The target was a DUF2750 domain-containing protein from Chitinophaga, and the sequence used may represent only one domain of it.

Target sequence: MISEKEINALINQDANIRFEYTVKRIADFELVWVIEKAEKFILLGDNFGNYIFPIWPFKEFAEIFCVGEYADCRVSSIPLDEFLEVDIPHFREQGFKMSLFPLSTGKGGVVDIEMFLGVLGEELDKY

The binder was an antibody Fv, which started as: VH: QVQLQQPGAELVKPGASVKLSCKASGYISPTSPIHWVKQRPGRGLEWIGRIILGFGRAKYNEKFKSKATLTVDKPSSTAYMQLSSLTSEDSAVYYCARFEFGLTISTDYWGQGTTLTVSS VL: QAVVTQESALTTSPGETVTLTCRSSTGSERGRYLFNWVQEKPDHLFTGLIGGGTNRIPGVPARFSGSLIGDKAALTITGAQTEDEAIYFCALYYNSQWVFGGGTKLTVL

Backbone model:
């Protein structure tokens, strides 16, 4: 569980800082936080018809996203190895992009799956 | 087309260690796991563990944690399994295999297996 | 630890439809159950048939199909052929681990 001070510090950072924070926390804790509705992962969209899979470093940050049209979503976690072995292949097949630590009040950065995997791999190599 | 290449046989003495190789050829995603499976006659298949090639992340069946060590050489796409403190119970055929899940298309590749004989 | 149970042996005839079953001893309270089917022919030749419970591996004959109901999986061979005589293993992915069933020996007479 993270402090309210840390929460406030991170939600006020720009998307690049939230992205880097998310990669580091996922590599350290080996959990990926996601949101669901009716047993389905929630996807975001862009103005170009792309589907975007959102992830968060901690439960509390995913819960903060769950307002407005997302208020009835459930936050859940996926072990990192399961995410890599099962979910990543599914996202590739479906052509999804990813967003790390999006906020409901503004758009987060959108990245390709391979960009995410490259940066995660570099972070995992530090351990 | 993906292929997994394993040496055919290894003969070792009790108490020694052996390092078995599994070389992947063809495209392999960095998230692709390489699994190791033990087969003894009449005993079916036992999953030993798997390693995610691009990340070098291993997970083990608890039964094999003190017996097996999985590593990878990323540039050559070669996975290794070291078996330590060998006994006759370790005599078996050891397979490497790659499973990948898709929503509509899945893949599954098996090596030909390495026959390990532990004999004095 | 999960246990995966399969029929030990089944007998069929050419042209018949046969169904092999695979069952986990654990229900999912979290995570996902995924089943793979693998064929072992004489001389230790392993061929993947079905991934994720239902997805036929490319190159596998259309007579092989997989189905999935909760913690159970089935492999159906529609119109069995003599070359289908083999041992069929089910492998369960659960909680980032794999568990193999004991294998079903299929005889085609």
């Amino acid at each position: 569980m993270i402090s309210e001070k840390e929460i406030n510090a991170l939600i006020n950072q720009d998307a690049n800082i939230r992205f880097e924070y998310t990669v580091k926390r996922i590599a350290d804790f080996e959990l990926v936080w996601v949101i669901e509705k009716a047993e389905k992962f929630i996807l975001l969209g862009d103005n170009f018809g792309n589907y975007i899979f959102p992830i968060w470093p901690f439960k509390e940050f995913a819960e903060i996203f769950c307002v407005g049209e997302y208020a009835d979503c459930r936050v859940s976690s996926i072990p990192l190895d399961e995410f890599l072995e099962v979910d990543i292949p599914h996202f590739r097949e479906q052509g999804f992009k990813m967003s790390l630590f999006p906020l409901s009040t503004g758009k987060g950065g959108v990245v390709d799956i391979e960009m995410f995997l490259g940066v995660l791999g570099e972070e995992l190599d530090k351990y | 087309q993906v292929q997994l290449q394993q040496p055919g046989a290894e003969l070792v003495k009790p108490g020694a260690s052996v390092k078995l190789s599994c070389k992947a050829s063809g495209y392999i995603s960095p998230t692709s796991p390489i699994h190791w499976v033990k087969q003894r006659p009449g005993r079916g298949l036992e999953w030993i563990g798997r390693i995610i090639l691009g990340f070098g992340r291993a997970k083990y069946n608890e039964k094999f944690k003190s017996k097996a060590t999985l590593t990878v050489d990323k540039p050559s796409s070669t996975a290794y399994m070291q078996l330590s403190s060998l006994t006759s119970e370790d005599s078996a055929v050891y397979y490497c295999a790659r499973f990948e899940f898709g929503l509509t298309i899945s893949t599954d590749y098996w090596g030909q297996g390495t026959t390990l004989t532990v004999s004095s | 630890q999960a246990v995966v149970t399969q029929e030990s042996a089944l007998t069929t005839s050419p042209g018949e439809t046969v169904t092999l079953t695979c069952r986990s001893s654990t229900g999912s309270e979290r995570g996902r159950y995924l089943f793979n089917w693998v064929q072992e022919k004489p001389d230790h030749l392993f061929t993947g048939l079905i991934g994720g419970g239902t997805n036929r591996i490319p190159g596998v004959p259309a007579r092989f199909s997989g189905s999935l109901i909760g913690d159970k999986a089935a492999l159906t061979i529609t119109g069995a052929q003599t070359e289908d005589e083999a041992i069929y293993f089910c492998a369960l992915y659960y909680n980032s681990q794999w568990v193999f069933g004991g294998g079903t020996k299929l005889t085609v007479l």

The site was largely helical. It ran from Leu80 to Gln94, mixing acidic and hydrophobic side chains, and took in Leu117, Gly121 and Leu124 as well as Glu30 from a loop. Binder residues carry H: or L: for the heavy or light chain, target residues have no prefix, and numbering is sequential along each chain. All structures and outcomes were computed, and none was confirmed by experiment. Each variant was compared with the baseline, the best design up to that point.

With H:F101V swapped in, the binder was predicted to bind much like the baseline, which was kept. In CDR-H3, H:Phe101 had rested on Val86, whereas valine only grazed Glu85 and Val86. H:Leu103 lost its hold on Glu93 and Gln94, but H:Ile105 settled against Glu93. The aromatic ring therefore seemed dispensable.

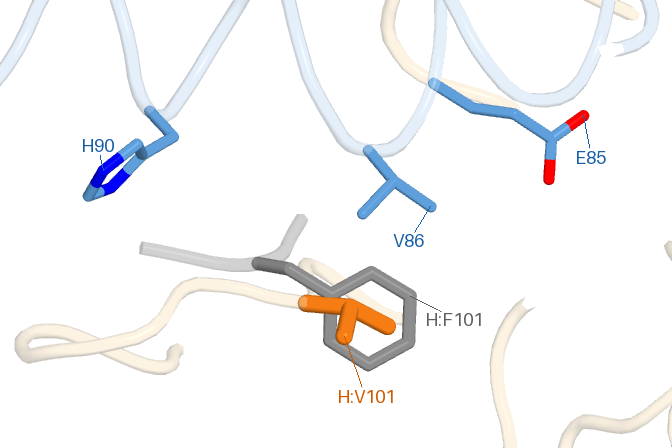
H:F101V beside Glu85, Val86 and His90, with the old side chain gray, the new one orange and target residues blue. Throughout, dashed lines are the polar contacts of just the one model drawn; the description keeps to bonds found in a majority of the models.

There was reason to expect that L:E29G, L:Y93W and L:N95S together made binding neither stronger nor weaker, and they were dropped. In CDR-L3, L:Tyr93 had hydrogen-bonded to Glu85 and lain against Val86. Tryptophan did the same while also covering Glu82 and Glu85, and L:Ser96 gained a hydrogen bond to Glu85. H:Phe101 left Val86, however, perhaps offsetting these gains. Positions L:29 and L:95 made no lasting contact.

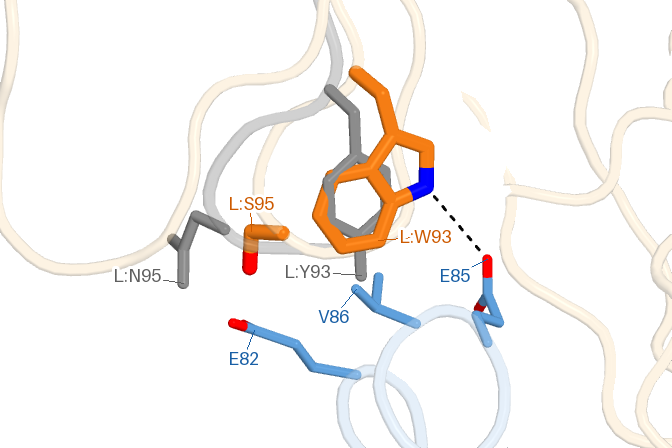
L:Y93W and L:N95S with Glu82, Glu85 and Val86.

For H:T31F, the prediction was a setback, so threonine stayed. H:Thr31 in CDR-H1 had nestled against Leu84 and Leu117, but phenylalanine reached only Leu117. Although contacts formed elsewhere, H:Ser29 lost its hydrogen bond to Arg92, H:Arg50 its salt bridge to Glu85, and H:Phe55 its packing on Leu84. The ring was probably too bulky to fit without shifting the binder.

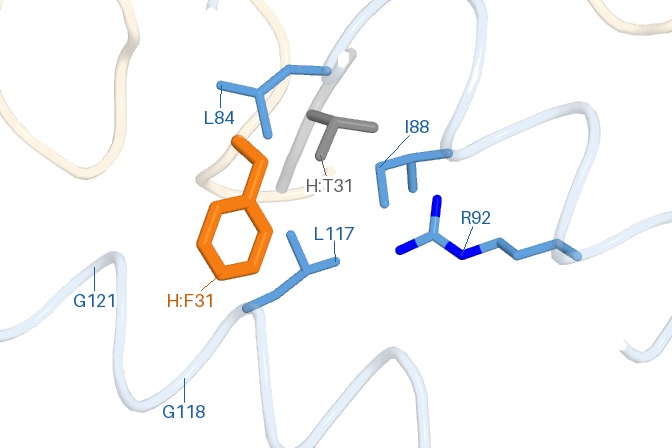
H:T31F among Leu84, Ile88, Arg92 and Leu117.

Swapping in L:L34Y, L:Y93W and L:N95S gave a binder predicted to be stronger, and it became the baseline. L:Tyr34 in CDR-L1 lay on Val86, as leucine had. L:Trp93 kept the tyrosine's contacts and added Glu82, while L:Ser96 and H:Pro33 engaged Glu85. L:Ser95 stayed clear of the target. The earlier variant sharing L:Y93W and L:N95S had been neutral, which hinted that aromatic cover of Val86 by L:Tyr34 helped, although that variant had also carried L:E29G.

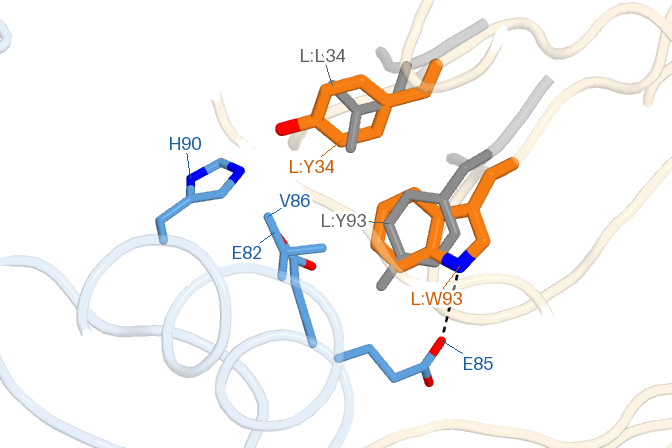
L:Y93W and L:L34Y near Glu82, Glu85, Val86 and His90.

The combination of H:T31E, L:Y34M and L:S96T was expected to weaken binding and was discarded. In this baseline, H:Thr31 had hydrogen-bonded to the Leu84 backbone and touched Leu84, Ile88 and Leu117. Glutamate gained a salt bridge to Arg92 but gave up that hydrogen bond and Leu117. L:Met34 still met Val86, while L:Thr96 brushed Asp81, Glu82 and Glu85 without the serine's hydrogen bond. The lost hydrogen bonds were a plausible cause, but no single mutation could be blamed.

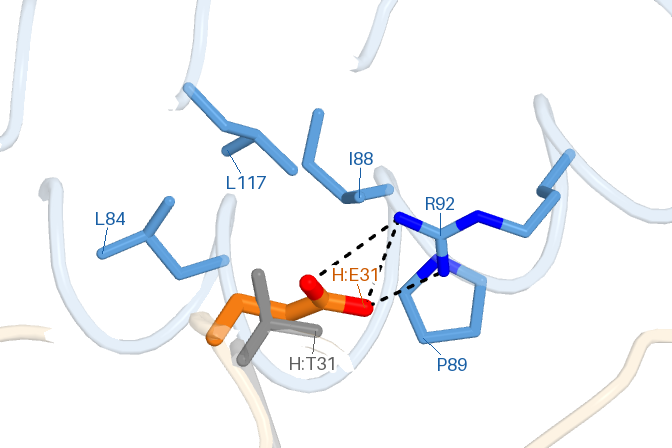
H:T31E with Leu84, Ile88, Arg92 and Leu117.

The computed verdict on H:A58T was a neutral change, and the baseline stood. Neither alanine nor threonine at this CDR-H2 position made steady contact with the target.

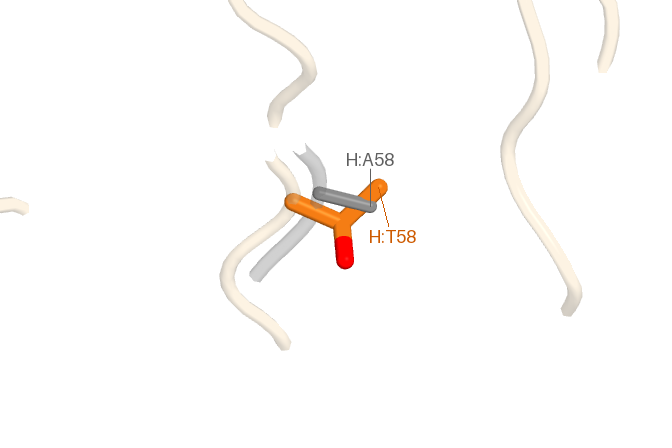
H:A58T, with no target residue near enough to draw.

With L:R32H in place, the binder came out weaker in the model, so arginine was retained. L:Arg32 in CDR-L1 had formed salt bridges with Glu82 and Asp87. Histidine touched Glu82 and Val86 and hydrogen-bonded to Asp87, but the salt bridges disappeared, as did the hydrogen bond from L:Trp93 to Glu85. A shorter, mostly uncharged side chain was probably a poor match for these carboxylates.

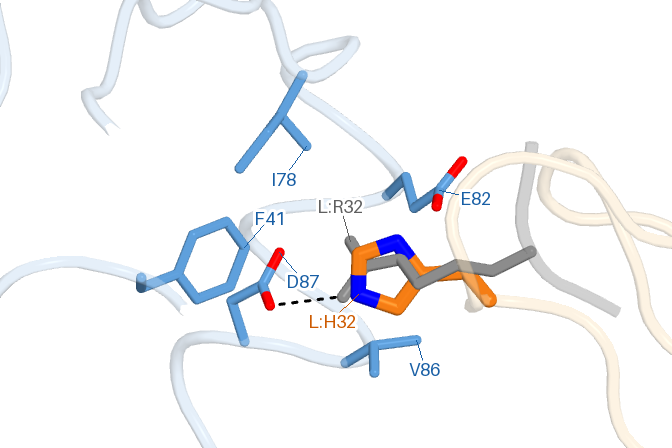
L:R32H near Phe41, Glu82, Val86 and Asp87.

There were grounds to expect that H:L103R with L:Y93W's tryptophan replaced by histidine (L:W93H) made binding far weaker, and the pair was rejected. H:Leu103 had lain against His90 and Gln94, its backbone bonded to Glu93; arginine lay against Phe41 and His90 without that bond. L:His93 scarcely reached Glu85 and Val86, losing the tryptophan's packing and hydrogen bond. Either loss could have been responsible.

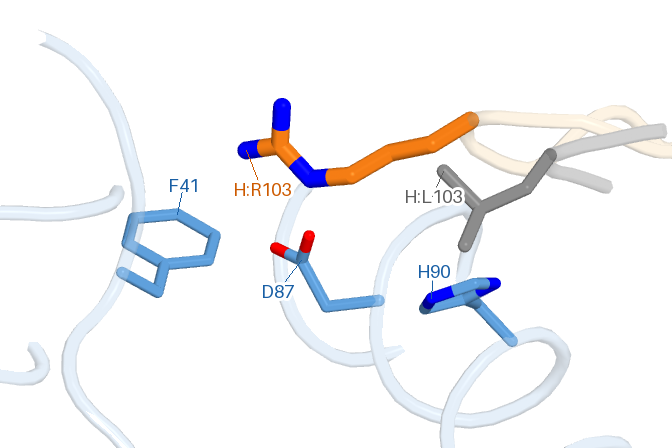
H:L103R with Phe41, Asp87 and His90, the old binder laid onto the new pose.

For H:D108T, the prediction was an improvement, and the mutation was carried forward. Neither residue at this CDR-H3 position had a stable target contact, so the contacts did not explain the gain. Removing a negative charge may have suited the acidic site, or altered the loop's shape.

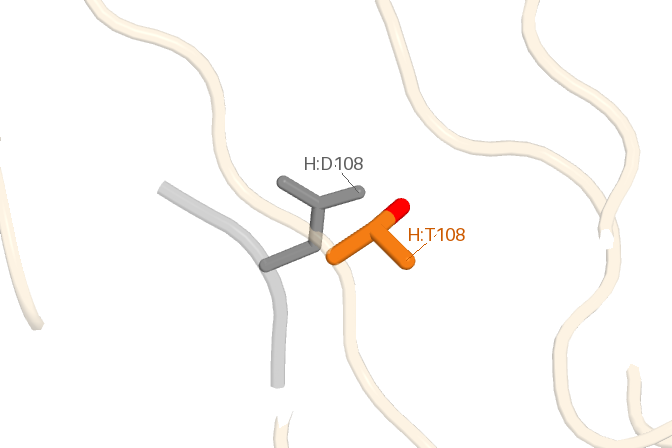
H:D108T, with no target residue within drawing range.

Once H:F101Y and L:S96P were swapped in, the binder was predicted to be far weaker, and neither was kept. H:Phe101 had rested on Glu85 and Val86, and L:Ser96 had hydrogen-bonded to Glu85. The variant could not be placed reliably on the target. Proline cannot donate a hydrogen bond and restricts the backbone, making it a likely suspect, though the added tyrosine hydroxyl was not ruled out.

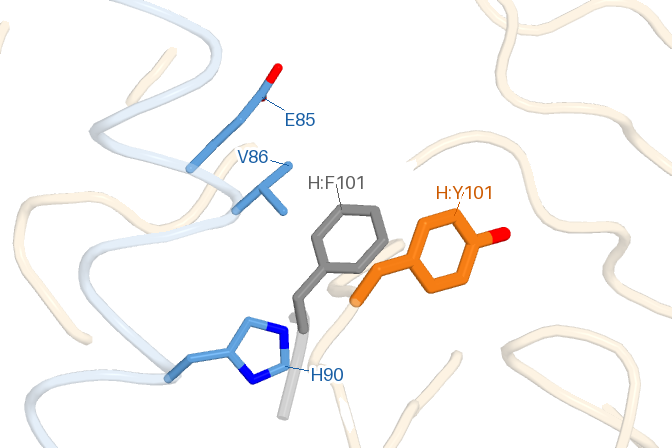
H:F101Y near Glu85, Val86 and His90.

The pair H:A58T and L:W98L was expected to strengthen binding and entered the baseline. Neither position steadily touched the target before or after. Since H:A58T alone had been neutral on an earlier baseline, L:W98L in CDR-L3 was the likelier contributor, through an effect the contacts did not reveal.

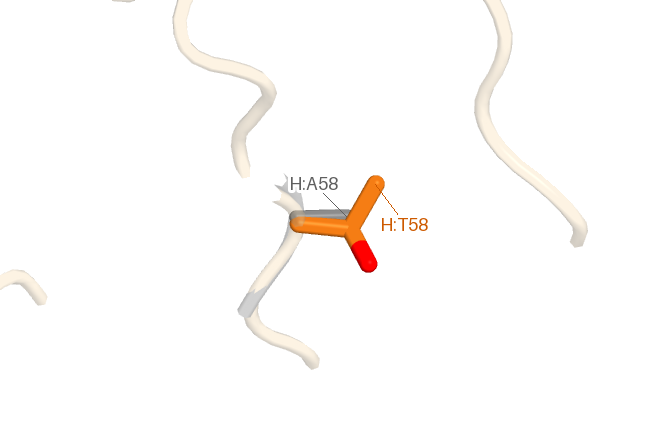
H:A58T, shown without target residues because none lies close enough.

The modelled result of H:I52Y was a large setback, and isoleucine remained. H:Ile52 in CDR-H2 had fitted against Asp81 and Glu85. Tyrosine touched and hydrogen-bonded to Glu85 but left Asp81. H:Arg57 also abandoned Asp81, salt bridge included, and met Leu124, while H:Phe55 lost Leu117. The larger ring apparently displaced neighbors whose contacts mattered more than its new bond.

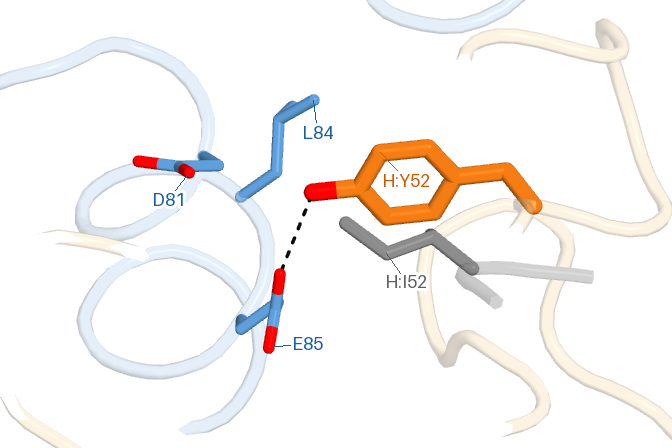
H:I52Y against Asp81, Leu84 and Glu85.

Swapping in H:R50Y left a binder predicted to be much weaker, so the baseline was unchanged. H:Arg50 in CDR-H2 had formed salt bridges with Asp81 and Glu85, and with tyrosine no dependable binding arrangement emerged. A neutral ring presumably could not replace a positive charge between these acids.

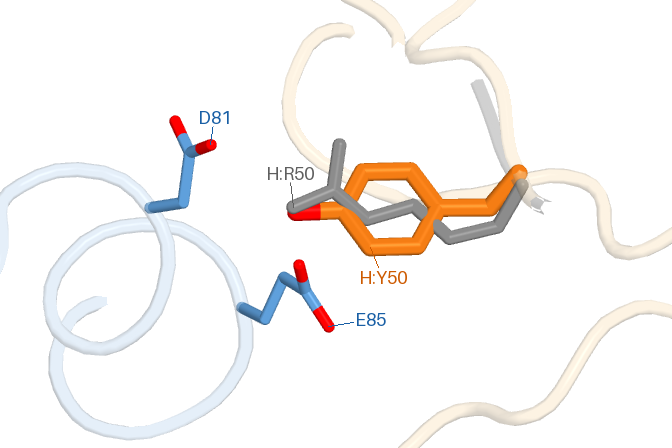
H:R50Y with Asp81 and Glu85, the variant laid onto the earlier design's pose.

There was reason to expect that H:R57S with L:Y34E weakened binding greatly, and both were set aside. H:Arg57 had paired with Glu30 and Asp81, and L:Tyr34 had covered Val86. The variant's position on the target was uncertain. One mutation removed a complementary charge and the other put an acid beside a hydrophobic residue on an acidic helix, so either or both may have hurt.

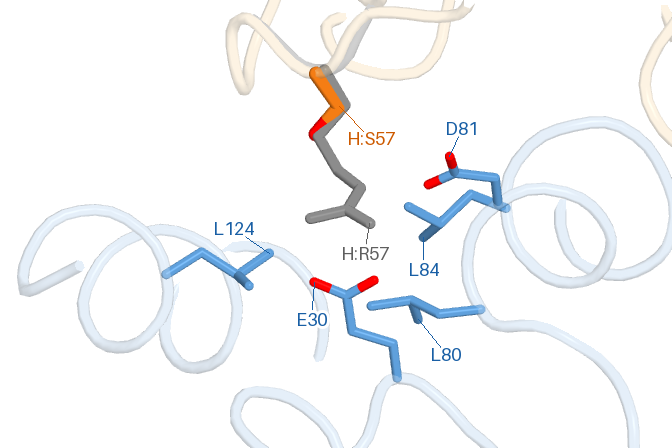
H:R57S near Glu30, Asp81 and Leu124, the variant laid onto the earlier design's pose.

For L:Y34N with L:S96K, the prediction was a severe setback, and the baseline held. The residues that had covered Val86 and hydrogen-bonded to Glu85 were both gone, and no trustworthy complex was modelled. Asparagine offers little nonpolar surface, and lysine, despite its complementary charge, may have been too long for the serine's place. Their effects could not be separated.

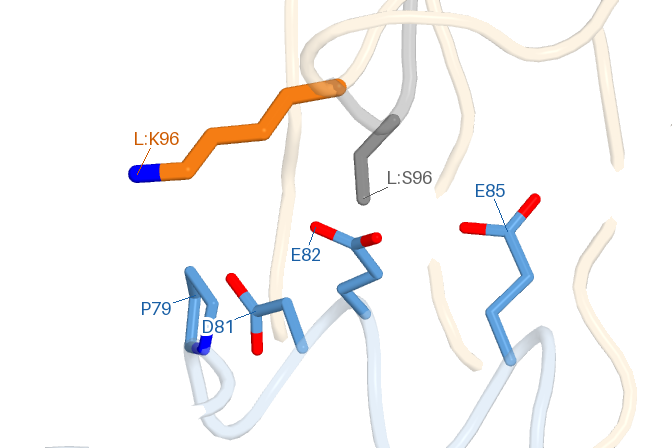
L:S96K near Asp81, Glu82 and Glu85.

With L:Y33Q swapped in, the binder was predicted to be stronger, and the mutation was adopted. This CDR-L1 position had no steady target contact with either residue, but the contacts of CDR-H3 changed. The backbone of H:Gly102 gained a hydrogen bond to His90, while H:Leu103 traded His90 and its backbone bond to Glu93 for packing on Pro89 and Glu93. The benefit was probably indirect.

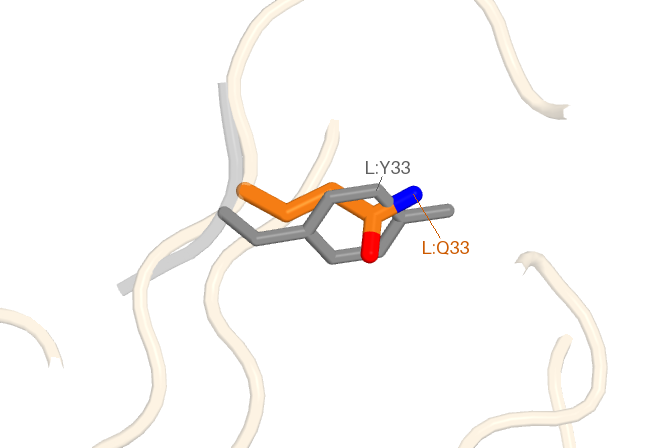
L:Y33Q, with no target residue close enough to show.

That variant was the best overall, with a confidently modelled interface and predicted binding far stronger than at the start. It carried H:A58T, H:D108T, L:Y33Q, L:L34Y, L:Y93W, L:N95S and L:W98L.

Final sequence: VH: QVQLQQPGAELVKPGASVKLSCKASGYISPTSPIHWVKQRPGRGLEWIGRIILGFGRTKYNEKFKSKATLTVDKPSSTAYMQLSSLTSEDSAVYYCARFEFGLTISTTYWGQGTTLTVSS VL: QAVVTQESALTTSPGETVTLTCRSSTGSERGRQYFNWVQEKPDHLFTGLIGGGTNRIPGVPARFSGSLIGDKAALTITGAQTEDEAIYFCALWYSSQLVFGGGTKLTVL

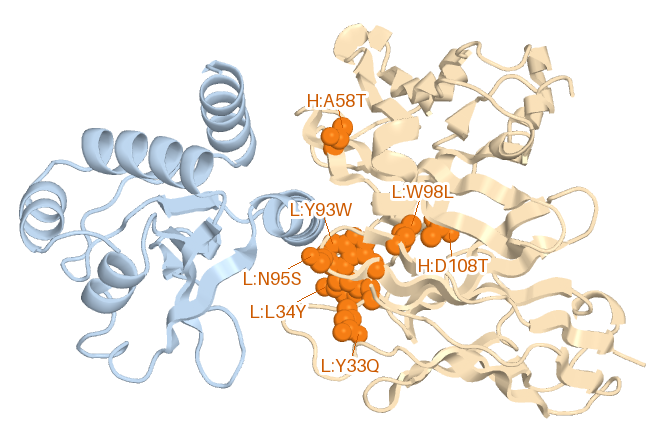
The whole final complex, with the target pale blue, the binder pale orange and side chains that differ from the start as orange spheres.

Taken together, the predictions favored arginines facing the target's acids: H:Arg50 at Asp81 and Glu85, H:Arg57 at Glu30 and Asp81, and L:Arg32 at Glu82 and Asp87. They favored the aromatic L:Tyr34 and L:Trp93 over Val86, with L:Trp93 and the small L:Ser96 hydrogen-bonding to Glu85. The hydrophobic patch around Leu84 and Leu117 was covered by H:Phe55 and a compact H:Thr31, while CDR-H3 met Pro89, His90 and Glu93 through H:Leu103 and hydrogen bonds from H:Gly102 and H:Thr104. Positions outside the contact surface also offered predicted gains. The predictions disfavored aromatic bulk at H:31 and H:52 and loss of the arginines. Less certainly, because these were tested only in combination, they argued against arginine at H:103, histidine at L:93, glutamate or asparagine at L:34, and replacing the serine at L:96.